Mutations in an antibody Fv modelled against a putative monooxygenase from Roseisalinus antarcticus

The starting design is an antibody Fv with no reliably predicted position on its target, a putative monooxygenase from Roseisalinus antarcticus. All structures and outcomes here reflect how a structure prediction model sees the interface, and none comes from an experiment.

Target sequence, possibly one domain of the protein: MEQPVEQRLVAKITAVPGKEAELGQMLTRLVTDTRSEEGCLRYDLYQDPDDAGTWIFVENWASYEIWQKHVNGPGFQAFKKAIVGIAATGPYKFDDFA

Starting design: VH: EVKLEESGGGLVQPGGSMKLSCAASGFTFDFYAMDWVRQSPEKGLEWVAEILPESNNPAIHYAESVKGRFTVSRDDSKSSVYLQMNSLRAEDTGIYYCSGIVFKYWGQGTLVTVSA VL: QVVLTQSPGIMSASPGEKVTITCSASSSVDDMYWFQQKPGTSPKLWIYSTSYLNSGVPARFRGSGSGTSYSLTISRMEAEDAATYYCQQDDGDTVTFGGGTKLEIK

The predicted pose of the binder on its target:
Amino acid sequence: MEQPVEQRLVAKITAVPGKEAELGQMLTRLVTDTRSEEGCLRYDLYQDPDDAGTWIFVENWASYEIWQKHVNGPGFQAFKKAIVGIAATGPYKFDDFA
Amino acid sequence: EVKLEESGGGLVQPGGSMKLSCAASGFTFDFYAMDWVRQSPEKGLEWVAEILPESNNPAIHYAESVKGRFTVSRDDSKSSVYLQMNSLRAEDTGIYYCSGIVFKYWGQGTLVTVSA
Amino acid sequence: QVVLTQSPGIMSASPGEKVTITCSASSSVDDMYWFQQKPGTSPKLWIYSTSYLNSGVPARFRGSGSGTSYSLTISRMEAEDAATYYCQQDDGDTVTFGGGTKLEIK
Repeated sequence: MEQPVEQRLVAKITAVPGKEAELGQMLTRLVTDTRSEEGCLRYDLYQDPDDAGTWIFVENWASYEIWQKHVNGPGFQAFKKAIVGIAATGPYKFDDFA
Repeated sequence: EVKLEESGGGLVQPGGSMKLSCAASGFTFDFYAMDWVRQSPEKGLEWVAEILPESNNPAIHYAESVKGRFTVSRDDSKSSVYLQMNSLRAEDTGIYYCSGIVFKYWGQGTLVTVSA
Repeated sequence: QVVLTQSPGIMSASPGEKVTITCSASSSVDDMYWFQQKPGTSPKLWIYSTSYLNSGVPARFRGSGSGTSYSLTISRMEAEDAATYYCQQDDGDTVTFGGGTKLEIK
């Protein structure tokens, strides 16, 4: 039987100008909630030192299916609703390459 | 553990007013939309109102049946959501639930009875 | 507003029987949610985003559908599955629930 393949990815999100602090608070809370999800192996938030409105998530999930449950789950859907007018772009997903 | 607890229900006459409260704990309350849903034998589950997280101007939505009579509000410092119900009618009778995180969590409900 | 019509309103099933409950929307919706409720208790989120089982939901449950036609299926009925099931949608402004399907064990 095939074993699940760990998913490693990065996501980028950028604030509407003037909403940088508000987005940062929301992202920090998303980190806390997401780290408690089954199959979340890593969920870390980094801020661009040259752009206070841009953040990067570094994410490890136990499988692709678990990541799909996360992005389609009530917590992430509630987050997407809450950031309307707060985030200008993203979140954009980048898969590991090497 | 996530916990939602409604209070404030009871008996009220048609045309009267009542305010329900919902106290939340165990999650990041100010991050999430909160909803009120009511239930009666005649209508089953019926969504009433939703209030999105506080920002300068949080979005609020109402079911058509309650617009103009009900007002939803929240106090993030108290992790609480409220439903002010005015001009109550017999058809508003039911169990009122608060719910959070896209209806993932529900309180136990509080009974509102509108009867002469 | 989107009207959700559940079928059947009431049904019975024997243990091991396949059960299908349908939810028809008056206009196209993006996703469907399902709730289970037993007497004297609050509704419980059962299936989210059409096909994903909530934590603790047995694997015998399946959600499917798109557009205006959605279903909840139990591959093999068990006594504990007897409950009322509601479908629900959110079009961004308003939330509506189906009328419920009461599922009884024979």

Binder residues carry H: for the heavy chain or L: for the light chain, and target residues have no prefix. Numbering is sequential along each chain. Each variant is built on, and compared with, the best design so far, called the incumbent.

(1) H:L52→H and L:Y48→H put imidazole rings in CDR-H2 and the light framework, while H:I101→P stiffens CDR-H3. The old residues have no assignable contacts. Predicted affinity falls. The variant also lacks a dependable pose, so no contact explains the loss.

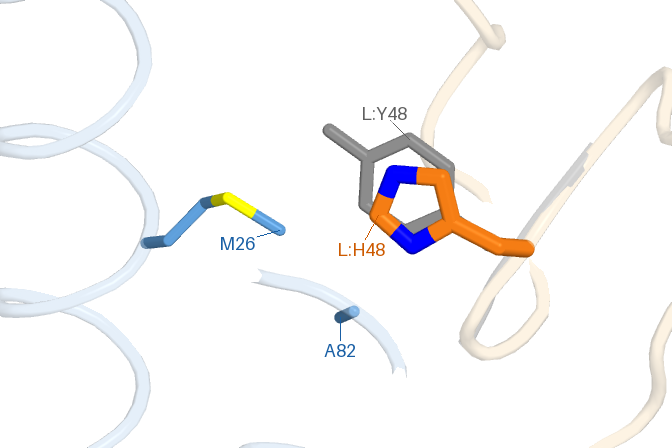
L:Y48→H near M26 and A82, with the old binder overlaid on the new pose; in close-ups, old side chains are gray, new ones orange and target residues blue. Dashes in these pictures mark polar contacts in a single prediction; some don't hold up in repeat predictions, and the text doesn't count them.

(2) H:I101→A trims a branched side chain, and L:Y48→I replaces a phenol with an aliphatic group. Neither old residue has a known partner. The pair is predicted to be deleterious, and the placement remains uncertain.

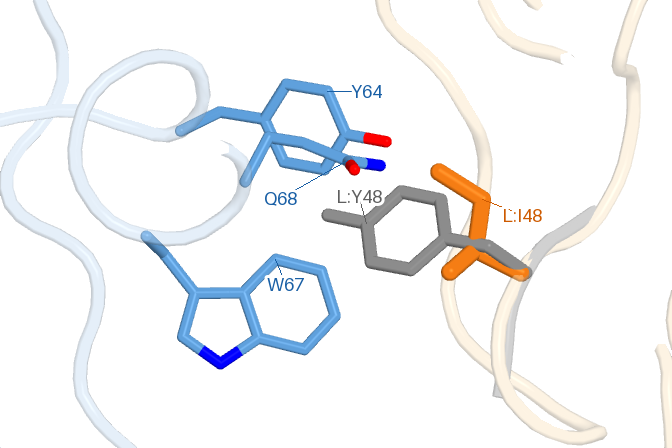
L:Y48→I near Y64, W67 and Q68, with the old binder overlaid.

(3) H:Y32→F in CDR-H1, L:Y48→H, and L:Y52→M in CDR-L2 replace three tyrosines whose contacts are undefined. The variant is inferior by the score. It gives up three hydroxyl groups, but without a settled pose their role cannot be read.

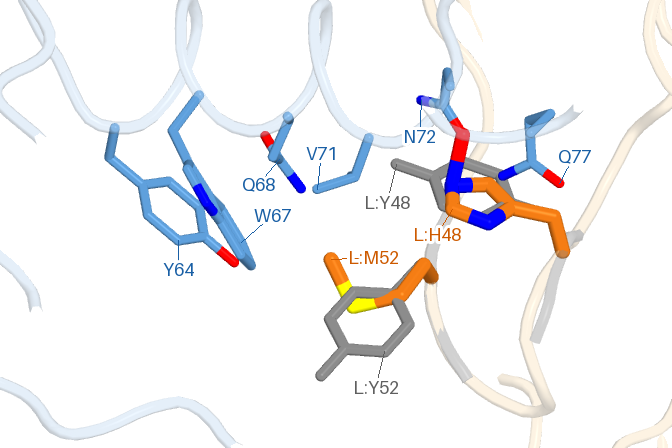
L:Y48→H and L:Y52→M near W67, Q68 and N72, with the old binder overlaid.

(4) L:Y48→R and L:Y52→T exchange two rings with no established contacts for a positive charge and a small hydroxyl side chain. This is expected to reduce affinity. No trustworthy interface emerges.

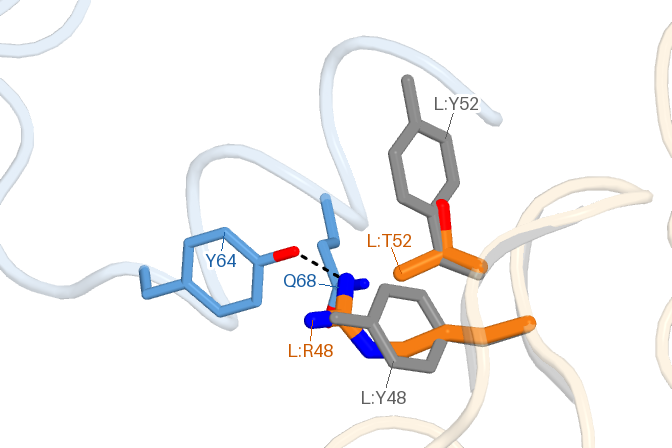
L:Y48→R and L:Y52→T near Y64 and Q68, with the old binder overlaid.

(5) H:F31→L keeps a CDR-H1 position hydrophobic, and L:D90→Q removes a charge from CDR-L3. The partners of both old residues are unknown. Predicted affinity drops, and the Fv still has no clear site.

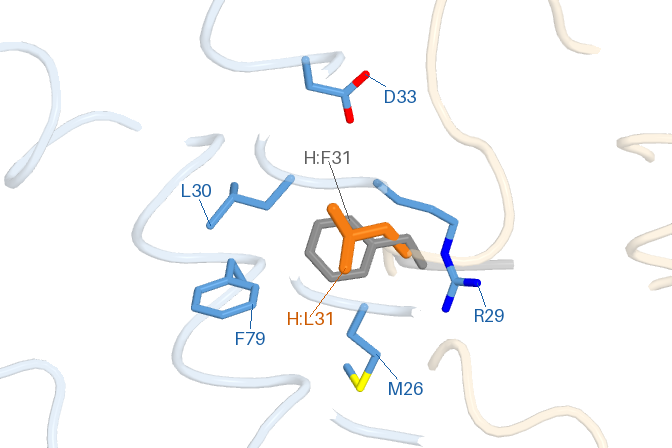
H:F31→L near M26, R29, L30, D33 and F79.

(6) H:L52→V and H:S55→A shrink two CDR-H2 side chains, alongside L:Y52→H. None has defined contacts beforehand. The model rates the set as deleterious, with a pose too uncertain to suggest why.

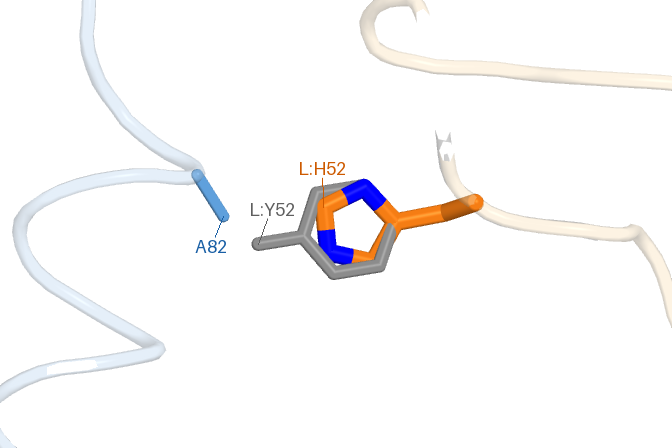
L:Y52→H near A82, with the old binder overlaid.

(7) H:Y32→R, H:K104→W, L:Y48→H and L:S49→L move a positive charge from CDR-H3 to CDR-H1 and add hydrophobic bulk, at positions with no assigned partners. By the score, the variant is inferior. Its binding mode is unresolved.

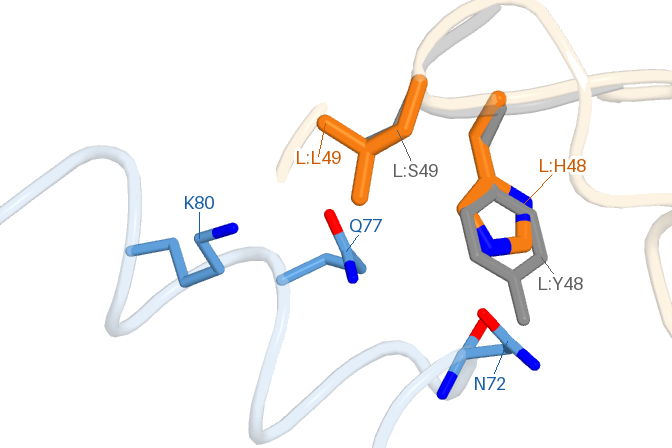
L:Y48→H and L:S49→L near N72, Q77 and K80, with the old binder overlaid.

(8) H:L52→I and H:I101→F reshape two hydrophobic side chains, L:Y48→E adds an acid, and L:S49→A removes a hydroxyl. The old contacts are undetermined. Affinity is expected to decline. No reliable pose appears, and the starting design remains the incumbent.

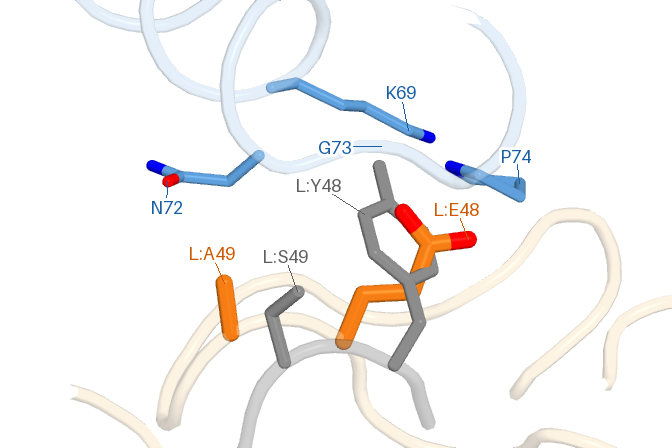
L:Y48→E and L:S49→A near K69, N72, G73 and P74.

(9) H:F31→N, H:N56→Q and H:V102→L alter one residue in each heavy-chain CDR, none with an identifiable partner. Predicted affinity rises sharply, and this variant becomes the incumbent. The Fv now adopts a well-defined pose. H:N31 hydrogen-bonds to R29 and the M26 backbone, and packs against both residues and F79. H:Q56 hydrogen-bonds to the backbone of A82 and V84 while touching A82 and I86, and H:L102 rests on Q77 and A78. The amides probably fix the orientation through directional bonds, which neither phenylalanine nor the leucine of variant 5 could supply at H:31. The three contributions cannot be separated.

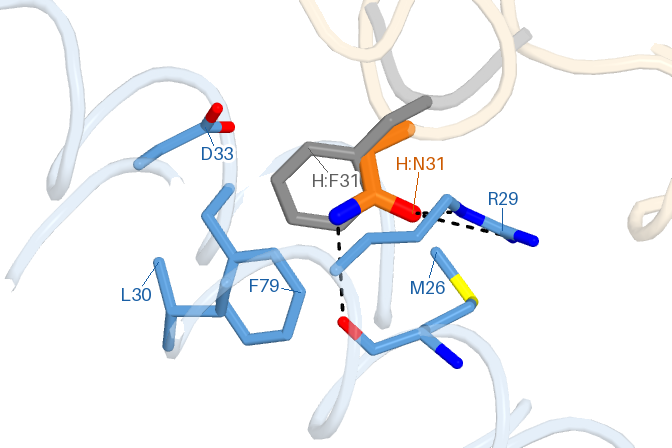
H:F31→N with M26, R29, L30, D33 and F79.

(10) H:T28→S removes a methyl group from a residue that packs against R29 and D33 and hydrogen-bonds to D33. L:G92→S adds a side chain where glycine only grazes K81. The pair is predicted to be beneficial and is carried forward. H:S28 keeps the D33 hydrogen bond and R29 packing, L:S92 has no persistent partner, and a salt bridge from L:D90 to K81 disappears. These contacts do not account for the gain.

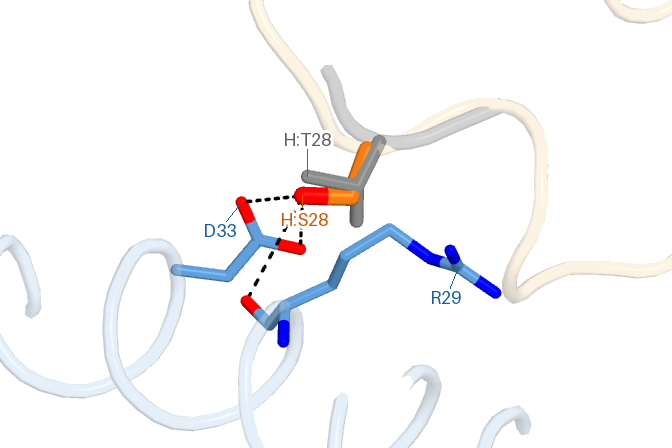
H:T28→S with R29 and D33.

(11) The mutations are H:D30→E, H:Y32→T, H:E50→K and H:L102→M. In the incumbent, H:D30 forms a salt bridge with R29, and H:E50 forms one with K81. H:Y32 hydrogen-bonds to D33 and packs against A78 and F79, while H:L102 covers Q77 and A78. Predicted affinity falls steeply, and the pose becomes unreliable. Plausible causes are a lysine now facing K81 and a threonine too short to bridge the tyrosine's partners.

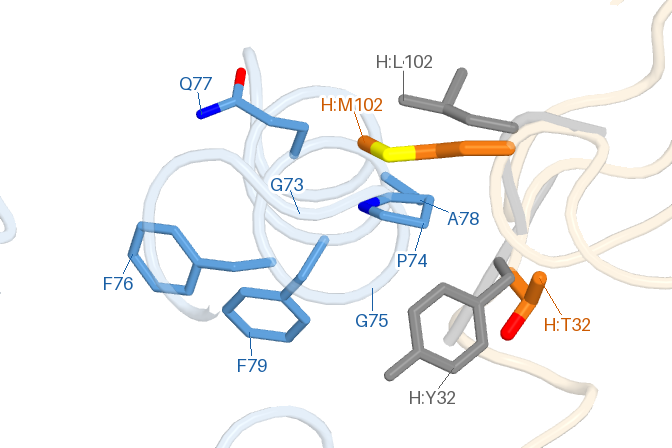
H:L102→M and H:Y32→T near Q77, A78 and F79, overlaid on the earlier design's pose.

(12) H:Y32→W, H:L102→F, L:Y48→W and L:S49→R enlarge four interface residues. H:Y32 touches D33, A78 and F79, and H:L102 touches Q77 and A78. L:Y48 lies along N72, G73 and P74, and L:S49 packs against N72 and hydrogen-bonds to its backbone. The set is predicted to be strongly deleterious. The defined pose is lost, perhaps because this closely fitted surface cannot take so much added bulk.

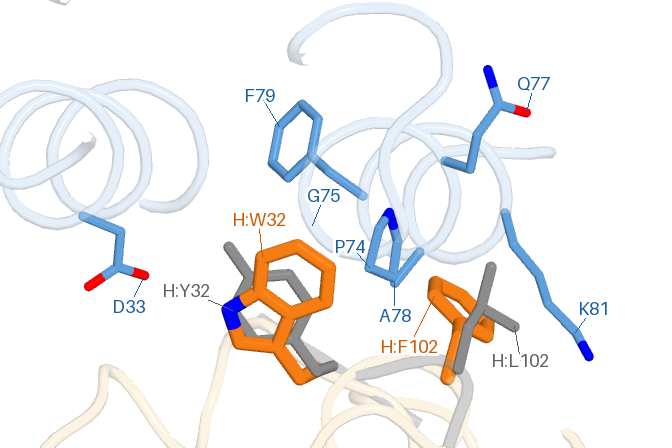
H:L102→F and H:Y32→W near D33, Q77, A78 and F79, overlaid on the earlier design's pose.

(13) H:S28→T and H:L102→V restore two starting residues, replacing the serine at R29 and D33 and the leucine at Q77 and A78. The variant is far inferior by the score and has no dependable pose. Threonine at H:28 was compatible with the pose in variant 9, so valine is the likelier cause. It may be too short to pack as leucine does.

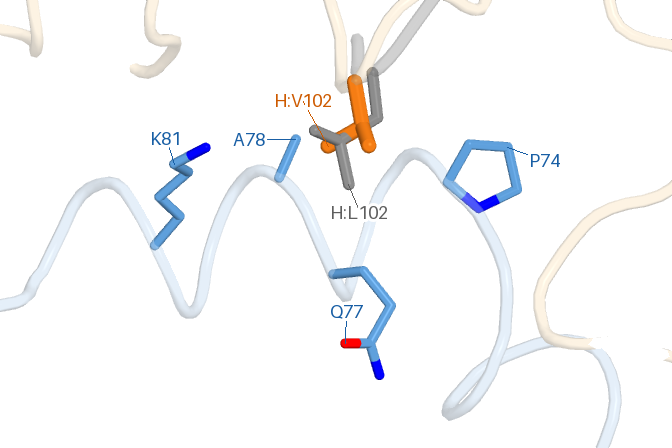
H:L102→V near P74, Q77, A78 and K81.

(14) H:I101→R and H:K104→E change two CDR-H3 residues that both pack against P74. The pair is expected to enhance affinity, and the incumbent takes both mutations. H:R101 forms a salt bridge with D33 and touches G75 and A78, while H:E104 stays on P74. The new charge pair is the likely source of the gain, although the arginine is not tested alone.

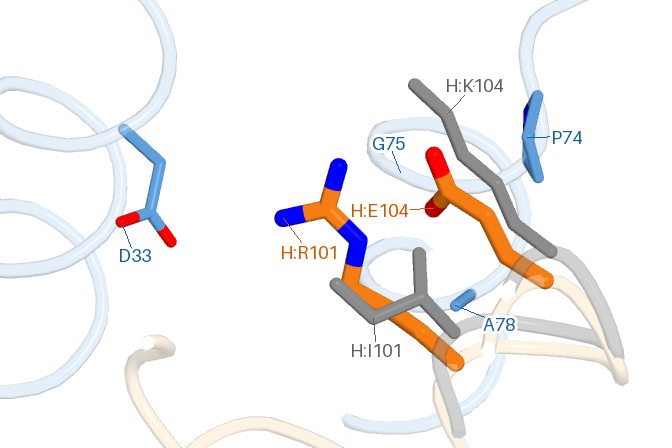
H:I101→R and H:K104→E with D33, P74, G75 and A78.

(15) H:D30→P replaces an acid that now simply packs against R29, and H:L102→F replaces the leucine on Q77 and A78. A large fall in affinity is predicted, although the pose holds. H:P30 still touches R29, and H:S28 gains a hydrogen bond to the R29 backbone. H:F102 meets P74 and A78 but not Q77, and H:R101 loses A78. The ring may fit poorly, or proline may strain CDR-H1 while removing a useful charge near R29.

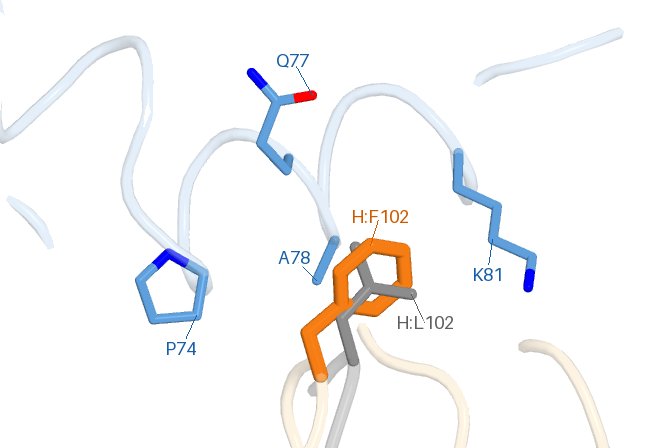
H:L102→F with P74, Q77, A78 and K81.

(16) H:S28→D, H:D30→E and L:Y48→D introduce two acids and lengthen another. H:S28 hydrogen-bonds to D33, both heavy-chain residues touch R29, and L:Y48 covers N72 to P74. This is expected to reduce affinity greatly, and the Fv can no longer be placed reliably. Aspartate at H:28 would probably repel D33, and at L:48 it cannot offer a ring's broad packing surface.

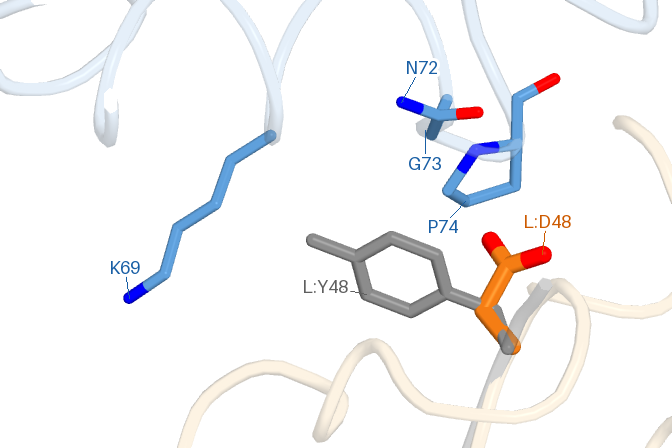
L:Y48→D near K69, N72, G73 and P74, overlaid on the earlier design's pose.

(17) H:N57→E, H:P58→Y and L:V95→T change residues with no lasting target contact. L:Y52→F removes the hydroxyl from a ring that packs against Q68, K69 and N72 and hydrogen-bonds to N72. Predicted affinity rises substantially, and all four mutations are kept. L:F52 retains the packing without the hydrogen bond, and the other three still make no regular contact. Elsewhere, H:S28 gains a hydrogen bond to the R29 backbone and another from its own backbone to D33. H:S55 reaches M26, and H:R101 loses A78. Replacing the proline may let CDR-H2 settle better, but that explanation is indirect.

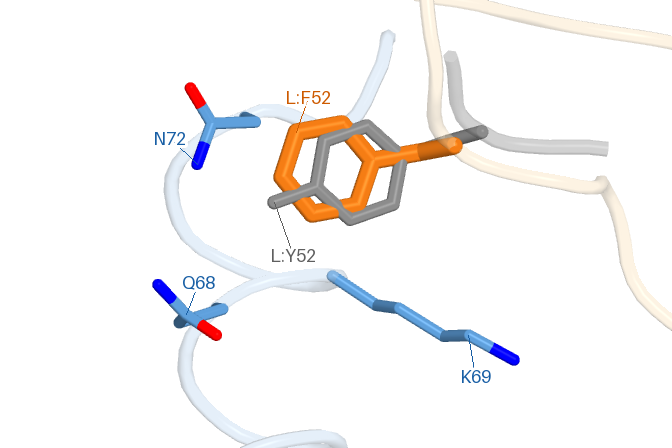
L:Y52→F with Q68, K69 and N72.

(18) H:S28→K replaces a serine hydrogen-bonded to R29 and D33, H:P53→L replaces a proline resting on A82, and L:S49→V removes a hydroxyl at the N72 backbone. The variant is much inferior by the score. H:K28 only brushes R29, H:L53 stays on A82, and L:V49 trades its hydrogen bond for packing against N72 and Q77. H:D30 loses R29 and H:N31 loses M26. New contacts from H:S55 to E22 and from H:Q56 to the K81 backbone apparently cannot offset the disrupted CDR-H1 network.

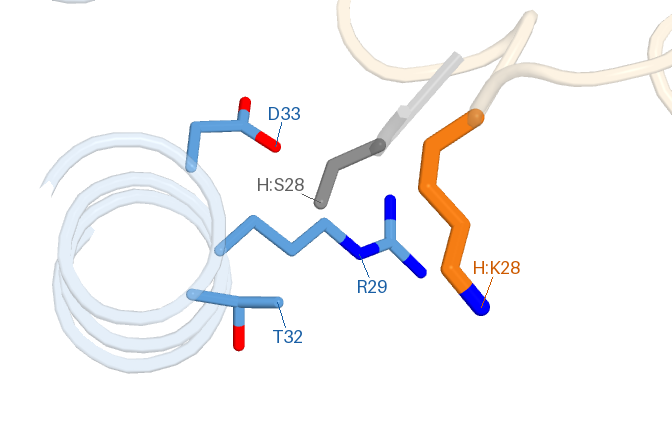
H:S28→K with R29, T32 and D33.

Variant 17 is the best design overall, with a well-defined modelled interface and a predicted affinity far above that of the start. It carries the mutations of variants 9, 10, 14 and 17.

Final design: VH: EVKLEESGGGLVQPGGSMKLSCAASGFSFDNYAMDWVRQSPEKGLEWVAEILPESQEYAIHYAESVKGRFTVSRDDSKSSVYLQMNSLRAEDTGIYYCSGRLFEYWGQGTLVTVSA VL: QVVLTQSPGIMSASPGEKVTITCSASSSVDDMYWFQQKPGTSPKLWIYSTSFLNSGVPARFRGSGSGTSYSLTISRMEAEDAATYYCQQDDSDTTTFGGGTKLEIK

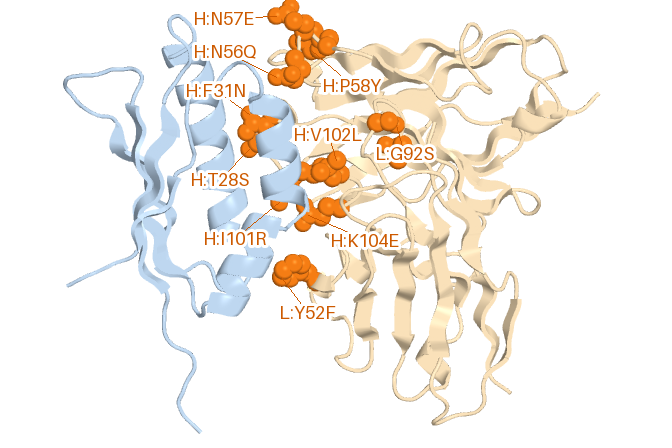
The whole final complex, with the target pale blue, the binder pale orange and side chains that differ from the start as orange spheres.

The predictions favor a binder that spans the target's M26 to D33 helix and the stretch from Q68 to I86, although no mutation was tested singly. On the first helix they favor compact polar residues, H:S28 and H:N31, with H:D30 beside R29 and both H:Y32 and H:R101 engaging D33. Further along, they favor an acid at H:50 opposite K81, an amide at H:56 for the backbone of A82 and V84, and leucine at H:102 against P74, Q77 and A78. The light chain supplies aromatic rings at L:48 and L:52 across Q68 to P74, and a small hydroxyl at L:49 for the N72 backbone. The predictions argue against like charges facing D33 or K81, a charged side chain at H:28, loss of the ring at L:48, added bulk at several interface positions at once, and exchanging H:L102 for valine, methionine or phenylalanine.